How does a small antibody domain grip a surface crowded with negative charge? The site on this DUF5666 domain-containing protein from Fodinibius mixes glutamates and aspartates with greasy side chains, spread over strands and loops. A binder has to bury the greasy parts without leaving the acids short of water or polar partners.

The target sequence: MGRITKLLFVLLIAVTITQCNNINSTPDTDLHFEGEVTYMELEGGFWAVQTDEETYEPTNLPSEFQKDGLEVTVSANIEENMGSIRMVGPIIRIVDIAKR

The starting nanobody: EVQLQASGGGFVQPGGSLRLSCAASGYISKFLYVGWFRQAPGKEREFVSAIKTRRKDKTYYADSVKGRFTISRDNSKNTVYLQMNSLRAEDTATYYCAPSFSANWESFLTNQRYWGQGTQVTVSS

Computed backbone of the complex, before any changes:
């Protein structure tokens, strides 16, 4: 609060507003889908999120979502640099996840 | 870890029928799909058919087998079946079943780690 009132320079206020606008902008993620968290008992076990058409392997599934059968809504980006080495489906980084 | 094993192959005359079975050592409902694939000598492995393993049934067929082959499942037996009717010489191949994690059949072909032994189908004229 004192930082905003101390920043009497228009440039600093504009930069702060721009950063807030960027933070408030919904990033355009590669994927938006509803799915089911599934523990895959293959390859030593891993967590996935499945739709009717695809199985996604998240790199960053939060521990509170690690529940087999949990229905979720996901916004995520595809990890293109990792390719298909995992051999199950696209590897994703979750940006937003919520229980349904 | 769940493994899938294909069986039920054999020798049959053109126009004949065979029923293949794909038995899992665990619950097939953990997969998104179970698919049938085949490979003839000197050819690449190709998609034949797939069935969704949980919730609503959803089935897929290669154009070359539509109307002749029927895929089905019995989750209580953790088994997927392929009923093959009106068999032709070009259906001669080793048939494999494998789990699928996508409706994109090319990803099936790259997941050879999950493949068991196949079952030979020979349609002799």
């Amino acid at each position: 609060m004192g930082r905003i009132t101390k920043l009497l320079f228009v440039l600093l206020i504009a930069v702060t507003i721009t950063q807030c606008n960027n933070i408030n902008s919904t990033p355009d993620t590669d994927l938006h889908f509803e799915g089911e968290v599934t523990y895959m008992e293959l390859e030593g076990g891993f967590w996935a999120v499945q739709t009717d058409e695809e199985t996604y392997e998240p790199t960053n599934l939060p521990s509170e979502f690690q529940k087999d059968g949990l229905e979720v809504t996901v916004s995520a980006n595809i990890e293109e640099n990792m390719g298909s080495i995992r051999m199950v489906g696209p590897i994703i980084r979750i940006v937003d996840i919520a229980k349904r | 870890e769940v493994q899938l094993q294909a069986s039920g192959g054999g020798f049959v005359q053109p126009g004949g029928s065979l029923r293949l079975s794909c038995a899992a050592s665990g619950y097939i409902s953990k997969f998104l799909y179970v698919g049938w694939f085949r490979q003839a000598p000197g050819k690449e492995r190709e998609f034949v058919s797939a069935i969704k393993t949980r919730r609503k049934d959803k089935t897929y067929y290669a154009d070359s087998v539509k109307g002749r082959f029927t895929i089905s499942r019995d989750n209580s037996k953790n088994t997927v079946y392929l009923q093959m009717n009106s068999l032709r010489a070009e259906d001669t191949a080793t048939y494999y079943c494998a789990p699928s994690f996508s409706a994109n059949w090319e990803s099936f072909l790259t997941n050879q780690r999950y493949w068991g032994q196949g079952t030979q189908v020979t349609v002799s004229s």

Residues are numbered sequentially along each chain, with no antibody numbering scheme. Every structure and binding effect here is a computed estimate, and none has been measured. Each variant is built on and compared with the best design so far, the incumbent. At first this is the starting nanobody, which has no reliable modelled pose.

## Leu32 to Arg

How would binding shift if the binder took on Leu32 to Arg, in CDR1? It would likely weaken. A positive charge seems a natural partner for an acidic site, but neither version docks convincingly, so contacts cannot explain the drop. Leu32 stays.

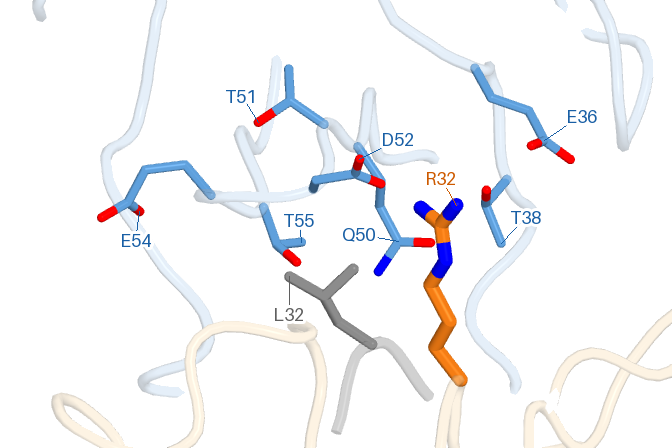
Leu32 to Arg near the target's Gln50, Asp52 and Glu54, with the old side chain gray, the new one orange and target residues blue. The close-ups each come from a single predicted structure, whose polar contacts are dashed; a bond that most other predictions lack is treated as absent in the text.

## Lys30 to Tyr

Does Lys30 to Tyr, also in CDR1, outperform the incumbent? No, predicted binding is about on par. Trading a flexible cation for an aromatic ring leaves the placement just as uncertain, and the binder keeps its lysine.

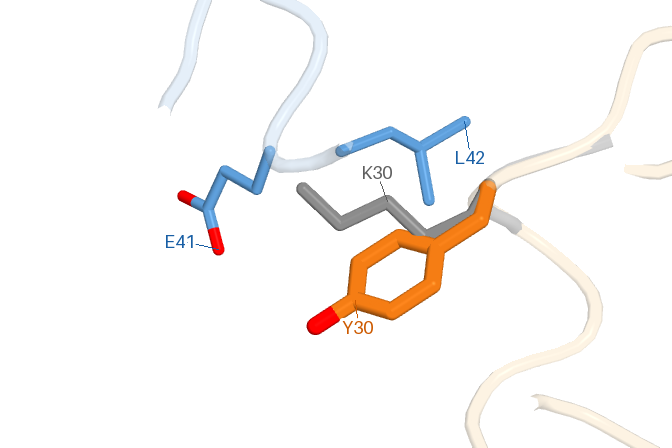
Lys30 to Tyr near the target's Glu41 and Leu42, with the old binder laid onto the new pose.

## Lys52 to Ser and Ala103 to Lys

Does binding go up, down or stay flat with Lys52 to Ser in CDR2 and Ala103 to Lys in CDR3? Up, by prediction, and a defined pose appears. The binder's Lys103 lies against the target's Glu53, forming a salt bridge and a backbone-to-backbone hydrogen bond. Ser52 makes no lasting contact. A long cation suits this acidic loop, though losing Lys52 could also matter. Both mutations carry forward.

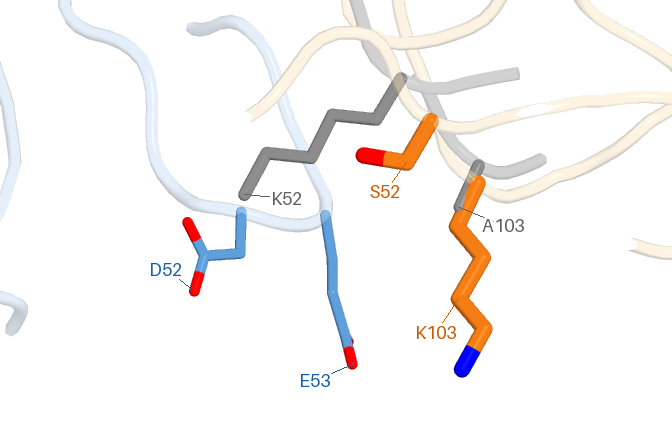
Ala103 to Lys and Lys52 to Ser, with the target's Asp52 and Glu53.

## Phe101 to Leu and Tyr114 to Ser

Does the binder gain or lose affinity with Phe101 to Leu and Tyr114 to Ser, both in CDR3? It is predicted to lose a great deal. Phe101 nestles against the target's Met40, Leu42 and Val88 while its backbone hydrogen-bonds to the target's Thr55. Tyr114 also covers that leucine. With both rings gone there is no dependable pose, perhaps because smaller side chains cannot cover this hydrophobic patch.

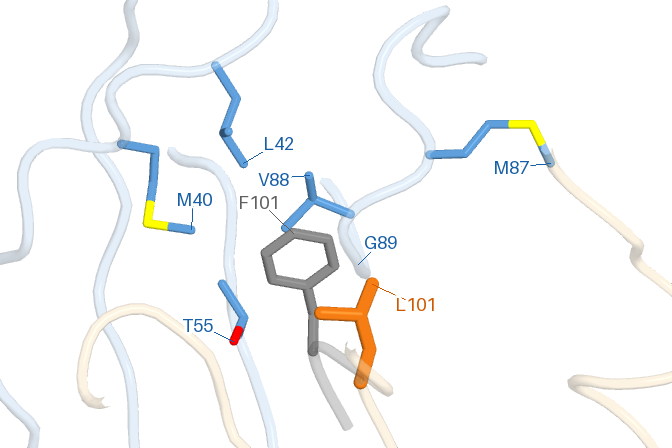
Phe101 to Leu near the target's Met40, Leu42 and Val88, with the variant laid onto the earlier design's pose.

## Leu32 to Ala and Tyr114 to Pro

What would Leu32 to Ala with Tyr114 to Pro do to binding? It would probably weaken sharply. The binder's Leu32 rests on the target's Gln50, Glu53 and Glu54, a reminder that polar side chains have carbon stems to pack against. Alanine has little reach, and proline replaces the ring touching the target's Leu42 while constraining the backbone. Either could be why docking becomes uncertain.

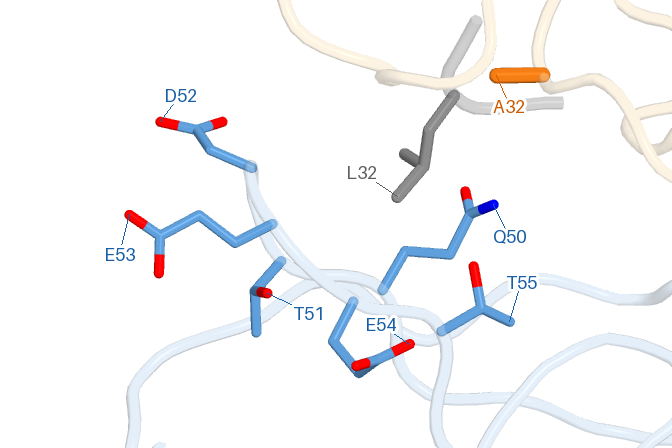
Leu32 to Ala beside the target's Gln50, Glu53 and Glu54.

## Phe31 to Ile

Is Phe31 to Ile, in CDR1, an improvement on the incumbent? Yes, it is predicted to bind better. The phenylalanine only grazes the target's Leu42, and isoleucine has no consistent contact, so the benefit looks indirect.

The binder's Lys30 gains a hydrogen bond to the target's Thr38, and its Leu32 gains packing on the target's Asp52. Its Arg55 forms a salt bridge to the target's Glu53 as its Lys103 loses one, and its Arg113 lets go of the target's Arg86 backbone. The smaller residue may let CDR1 settle differently. Ile31 is kept.

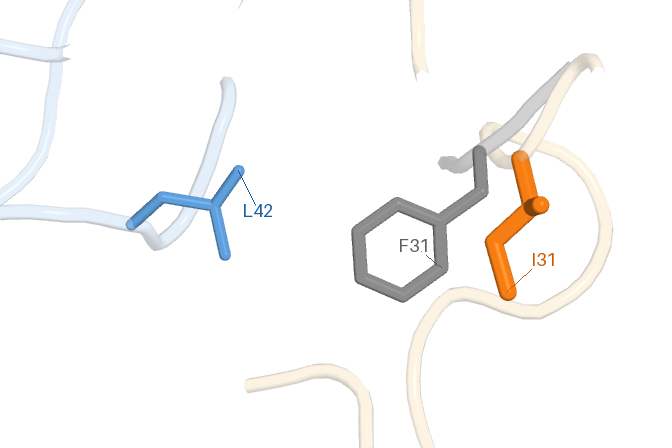
Phe31 to Ile, with the target's Leu42.

## Phe101 to Gln and Tyr114 to His

Which way does binding move with Phe101 to Gln and Tyr114 to His? Far down, in the prediction, with no reliable pose. Glutamine puts a polar amide where the ring meets the target's Met40, Leu42 and Val88. Histidine is shorter than Tyr114, which by now hydrogen-bonds to the target's Glu43. Both plausibly hurt, but their shares are unknown.

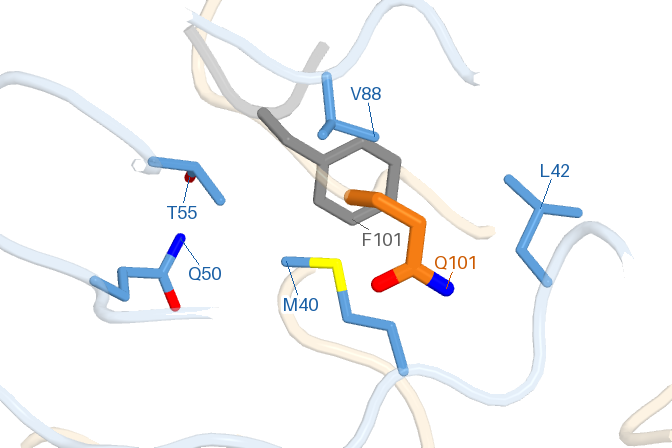
Phe101 to Gln among the target's Met40, Leu42 and Val88.

## Tyr33 to Val and Ser102 to Lys

Is affinity gained or lost with Tyr33 to Val in CDR1 and Ser102 to Lys in CDR3? Much is lost, by prediction, and the binder no longer docks clearly. Tyr33 only brushes the target's Glu53, while Ser102 hydrogen-bonds to the target's Glu54. Lysine complements that acid in charge but may be too long for the space. Valine could separately disturb the binder's loop.

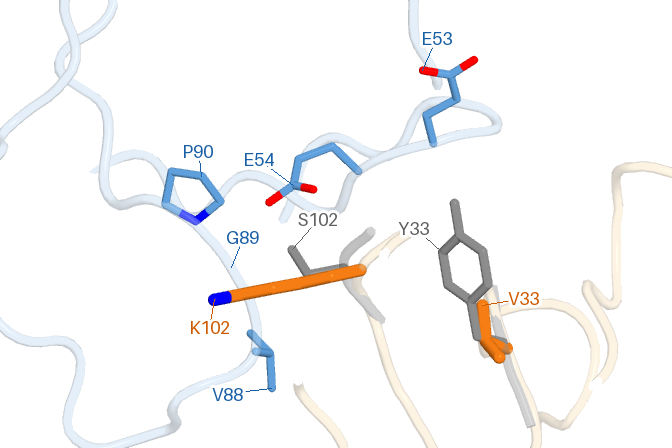
Ser102 to Lys and Tyr33 to Val, with the target's Glu53, Glu54 and Val88.

## Leu32 to Tyr and Tyr33 to Pro

How would binding respond to Leu32 to Tyr with Tyr33 to Pro? It would likely weaken greatly, and the pose shifts. Where Leu32 lay on the target's Gln50 and Asp52 to Glu54, Tyr32 meets the target's Met40 and hydrogen-bonds to its Glu41 backbone. Pro33 just skims the target's Gln50 and Thr55.

The binder gains hydrogen bonds from its Glu1 and regains its Lys103 salt bridge. However, its Lys30 and Arg54 lose their hydrogen bonds to the target's Gln50, and Lys30 also releases the target's Thr38. The new contacts apparently cannot make up for the displaced ones.

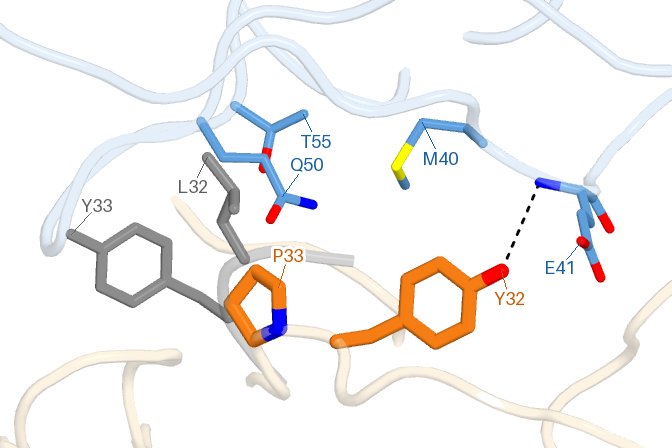
Leu32 to Tyr and Tyr33 to Pro near the target's Met40, Glu41, Gln50 and Thr55, with the old binder laid onto the new pose.

## Phe101 to Ser and Arg113 to His

Does Phe101 to Ser with Arg113 to His, both in CDR3, beat the incumbent? No, it is predicted to fall far short, without a settled pose. Serine offers little to the target's hydrophobic patch, and mostly neutral histidine is a poor substitute in Arg113's salt bridge to the target's Glu43. Every replacement of Phe101 has fared badly, though always alongside another mutation.

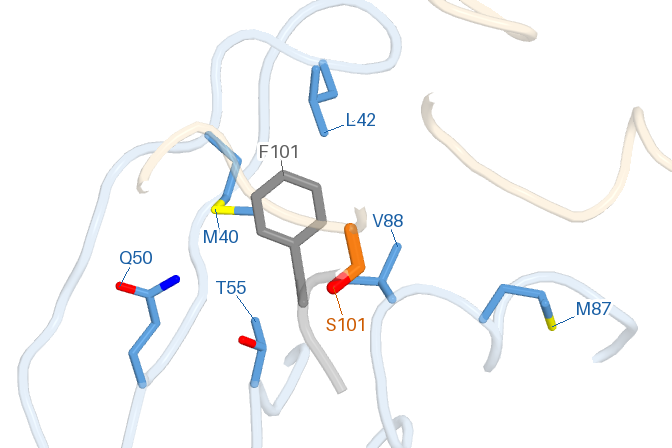
Phe101 to Ser beside the target's Met40, Leu42 and Val88.

## Ile28 to Thr and Ser107 to Leu

Is binding up, down or flat with Ile28 to Thr in CDR1 and Ser107 to Leu in CDR3? Up, according to the prediction. Binder position 28 has no regular contact either way, and 107 remains only lightly in touch with the target's Met87. The binder's Lys30 trades its hydrogen bond to the target's Thr38 for packing, and its Arg113 gains packing on the target's Glu43. These small changes do not clearly explain the gain. Both mutations join the incumbent.

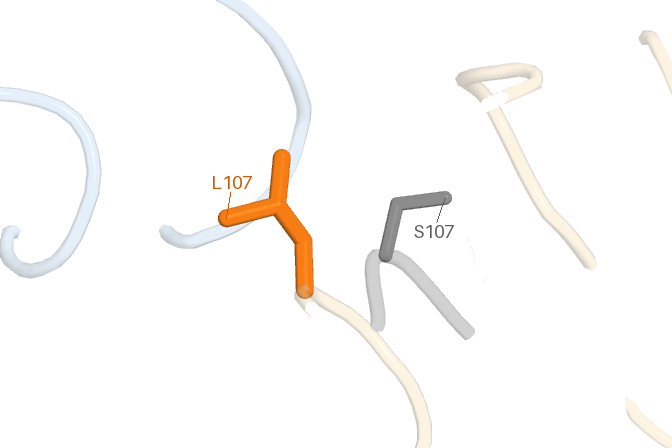
Ser107 to Leu, with no target residue close enough to be drawn.

## Leu109 to Pro and Gln112 to Glu

Do Leu109 to Pro and Gln112 to Glu, in CDR3, raise or lower affinity? They are predicted to lower it steeply, leaving no trustworthy pose. Neither original residue holds a steady contact, so there is no lost interaction to blame. Proline might reshape the loop, or the new negative charge might be repelled by the acidic target.

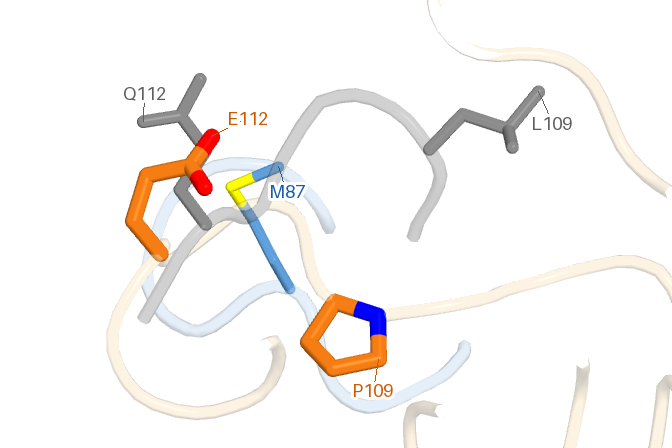
Leu109 to Pro and Gln112 to Glu near the target's Met87, with the variant laid onto the earlier design's pose.

## Tyr33 to Gly and Asn111 to Lys

Where would Tyr33 to Gly, with Asn111 to Lys in CDR3, take binding? It would probably become much weaker. Tyr33 now packs against the target's Glu53, a contact glycine loses. Lys111 sits more closely on the target's Met87 than asparagine did, and the binder's Leu107 reaches the target's Ile85. That extra packing may be outweighed by the missing ring and a floppier CDR1.

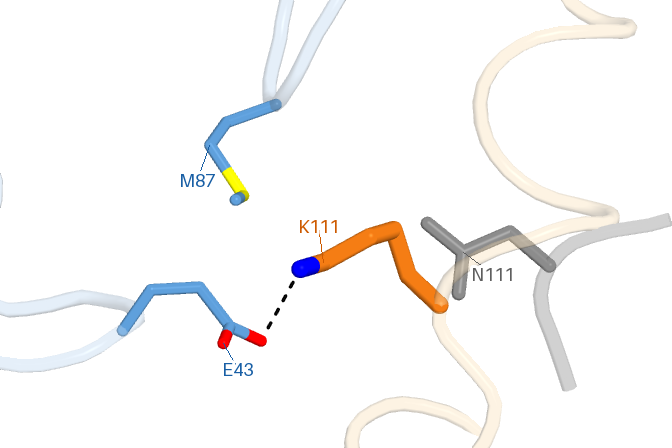
Asn111 to Lys, with the target's Glu43 and Met87.

## Leu32 to Val and Ser102 to Arg

Does Leu32 to Val with Ser102 to Arg outdo the incumbent? No, predicted binding is far poorer and the placement uncertain. Valine is hydrophobic but may be too short to reach across the target's Gln50 and Asp52 to Glu54. Arginine, like lysine earlier, replaces the compact hydroxyl bonded to the target's Glu54 with a bulky cation that may not fit.

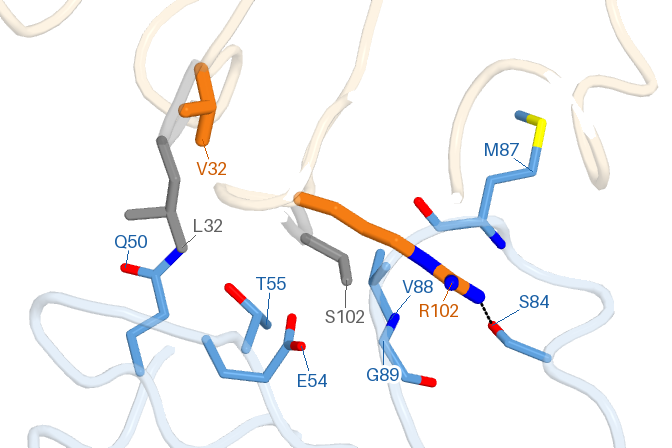
Ser102 to Arg and Leu32 to Val, with the target's Gln50, Glu54 and Thr55.

## Lys30 to Ser and Ser102 to Lys

Does binding rise, fall or hold with Lys30 to Ser and Ser102 to Lys? It is predicted to fall a long way, with no clear pose. Lys30 now stretches over the target's Thr38 and Met40, hydrogen-bonds to its Tyr39 backbone and Gln50, and forms a salt bridge with its Asp68. Serine lacks that reach and charge. Still, Lys102 again displaces the serine bonded to the target's Glu54, and could explain the loss alone.

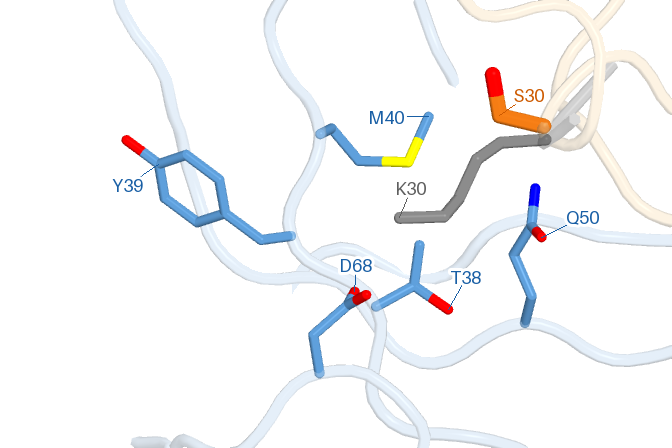
Lys30 to Ser near the target's Thr38, Met40 and Asp68, with the variant laid onto the earlier design's pose.

## Arg54 to Trp and Tyr114 to Lys

Does the binder gain or lose affinity from Arg54 to Trp in CDR2 with Tyr114 to Lys? It is expected to lose heavily, and docking becomes unreliable. Arg54 hydrogen-bonds to the target's Gln50 and makes a salt bridge with its Asp52, which neutral tryptophan cannot reproduce. Tyr114 here only skirts the target's Leu42, Glu43, Arg86 and Val88. The arginine is the more obvious loss, though it is not tested alone.

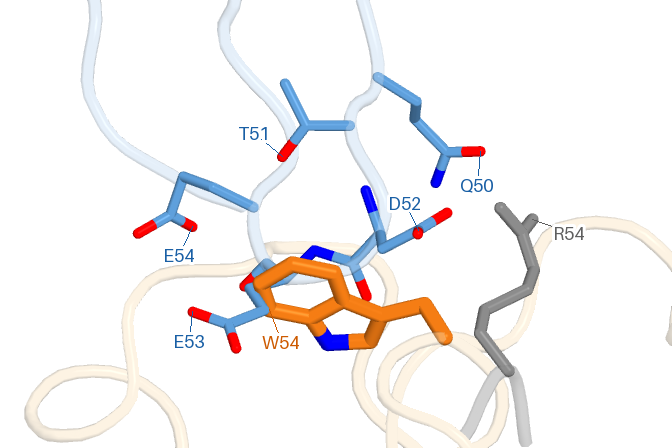
Arg54 to Trp near the target's Gln50 and Asp52, with the variant laid onto the earlier design's pose.

## Ser100 to Leu and Leu109 to Pro

How would binding change with Ser100 to Leu and Leu109 to Pro, both in CDR3? It would probably strengthen. Pro109 packs against the target's Met87, where leucine had no stable contact, while the binder's Arg113 loses its packing on the target's Glu43. Neither serine nor leucine at binder position 100 steadily touches the target.

Proline's rigid, nonpolar ring plausibly suits a methionine. Its presence here casts suspicion on Glu112 in the earlier pairing, although Leu100 might be what makes proline acceptable. Both mutations are kept.

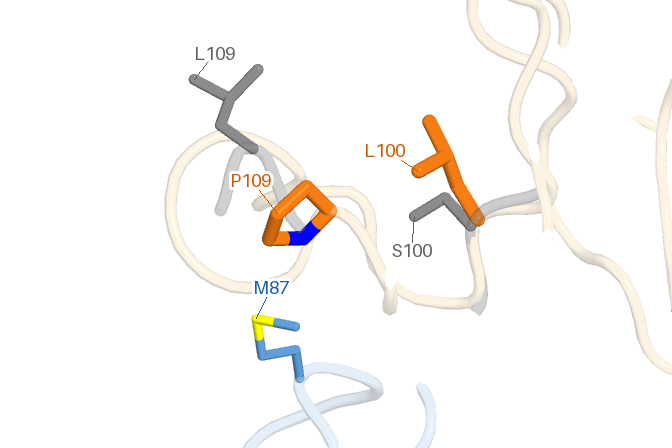
Leu109 to Pro and Ser100 to Leu near the target's Met87, with the old binder laid onto the new pose.

## The resulting design

That variant is the best overall, with a confidently modelled interface and far better predicted binding than the start. It carries Thr28, Ile31, Ser52, Leu100, Lys103, Leu107 and Pro109.

Its sequence: EVQLQASGGGFVQPGGSLRLSCAASGYTSKILYVGWFRQAPGKEREFVSAISTRRKDKTYYADSVKGRFTISRDNSKNTVYLQMNSLRAEDTATYYCAPLFSKNWELFPTNQRYWGQGTQVTVSS

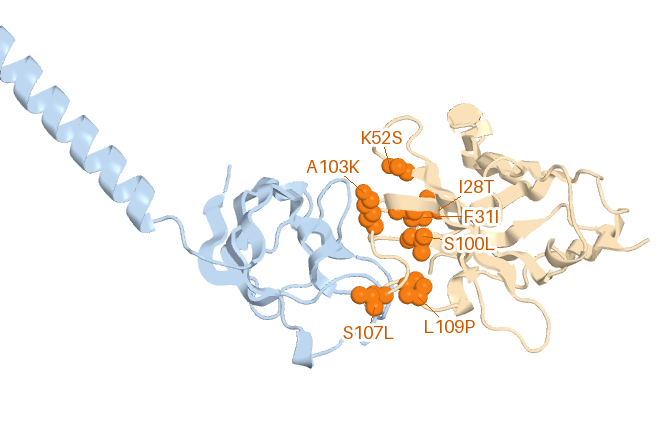
The whole final complex, with the target pale blue, the binder pale orange and side chains that differ from the start as orange spheres.

## What this target wants

The predictions favor rings on the target's hydrophobic residues. The binder's Phe101 covers the target's Met40, Leu42 and Val88, with Tyr27 and Tyr114 sharing the patch. The binder's Phe108 and Pro109 lie on the target's Met87 loop. Backbone hydrogen bonds from binder positions 101, 103 and 110 to the target's Thr55, Glu53 and Met87 help secure CDR3.

They also favor long cations in particular places. The binder's Lys30 ends up paired with the target's Glu36, its Arg54 with Asp52, its Arg55 and Lys103 with Glu53, and its Arg113 with Glu43. Elsewhere around the acidic loop, fit seems to matter more than charge: the binder does best with leucine at 32, tyrosine at 33 and a small hydroxyl at 102.

The changes to avoid appear to be shrinking the contacting rings, removing paired cations, putting long cations at binder positions 32 or 102, and perhaps adding an acid at 112. Most of these warnings come from paired mutations, so they are tentative for any one residue. Positions with little direct contact, such as the binder's 31, still deserve attention, since predicted binding can improve through their neighbors.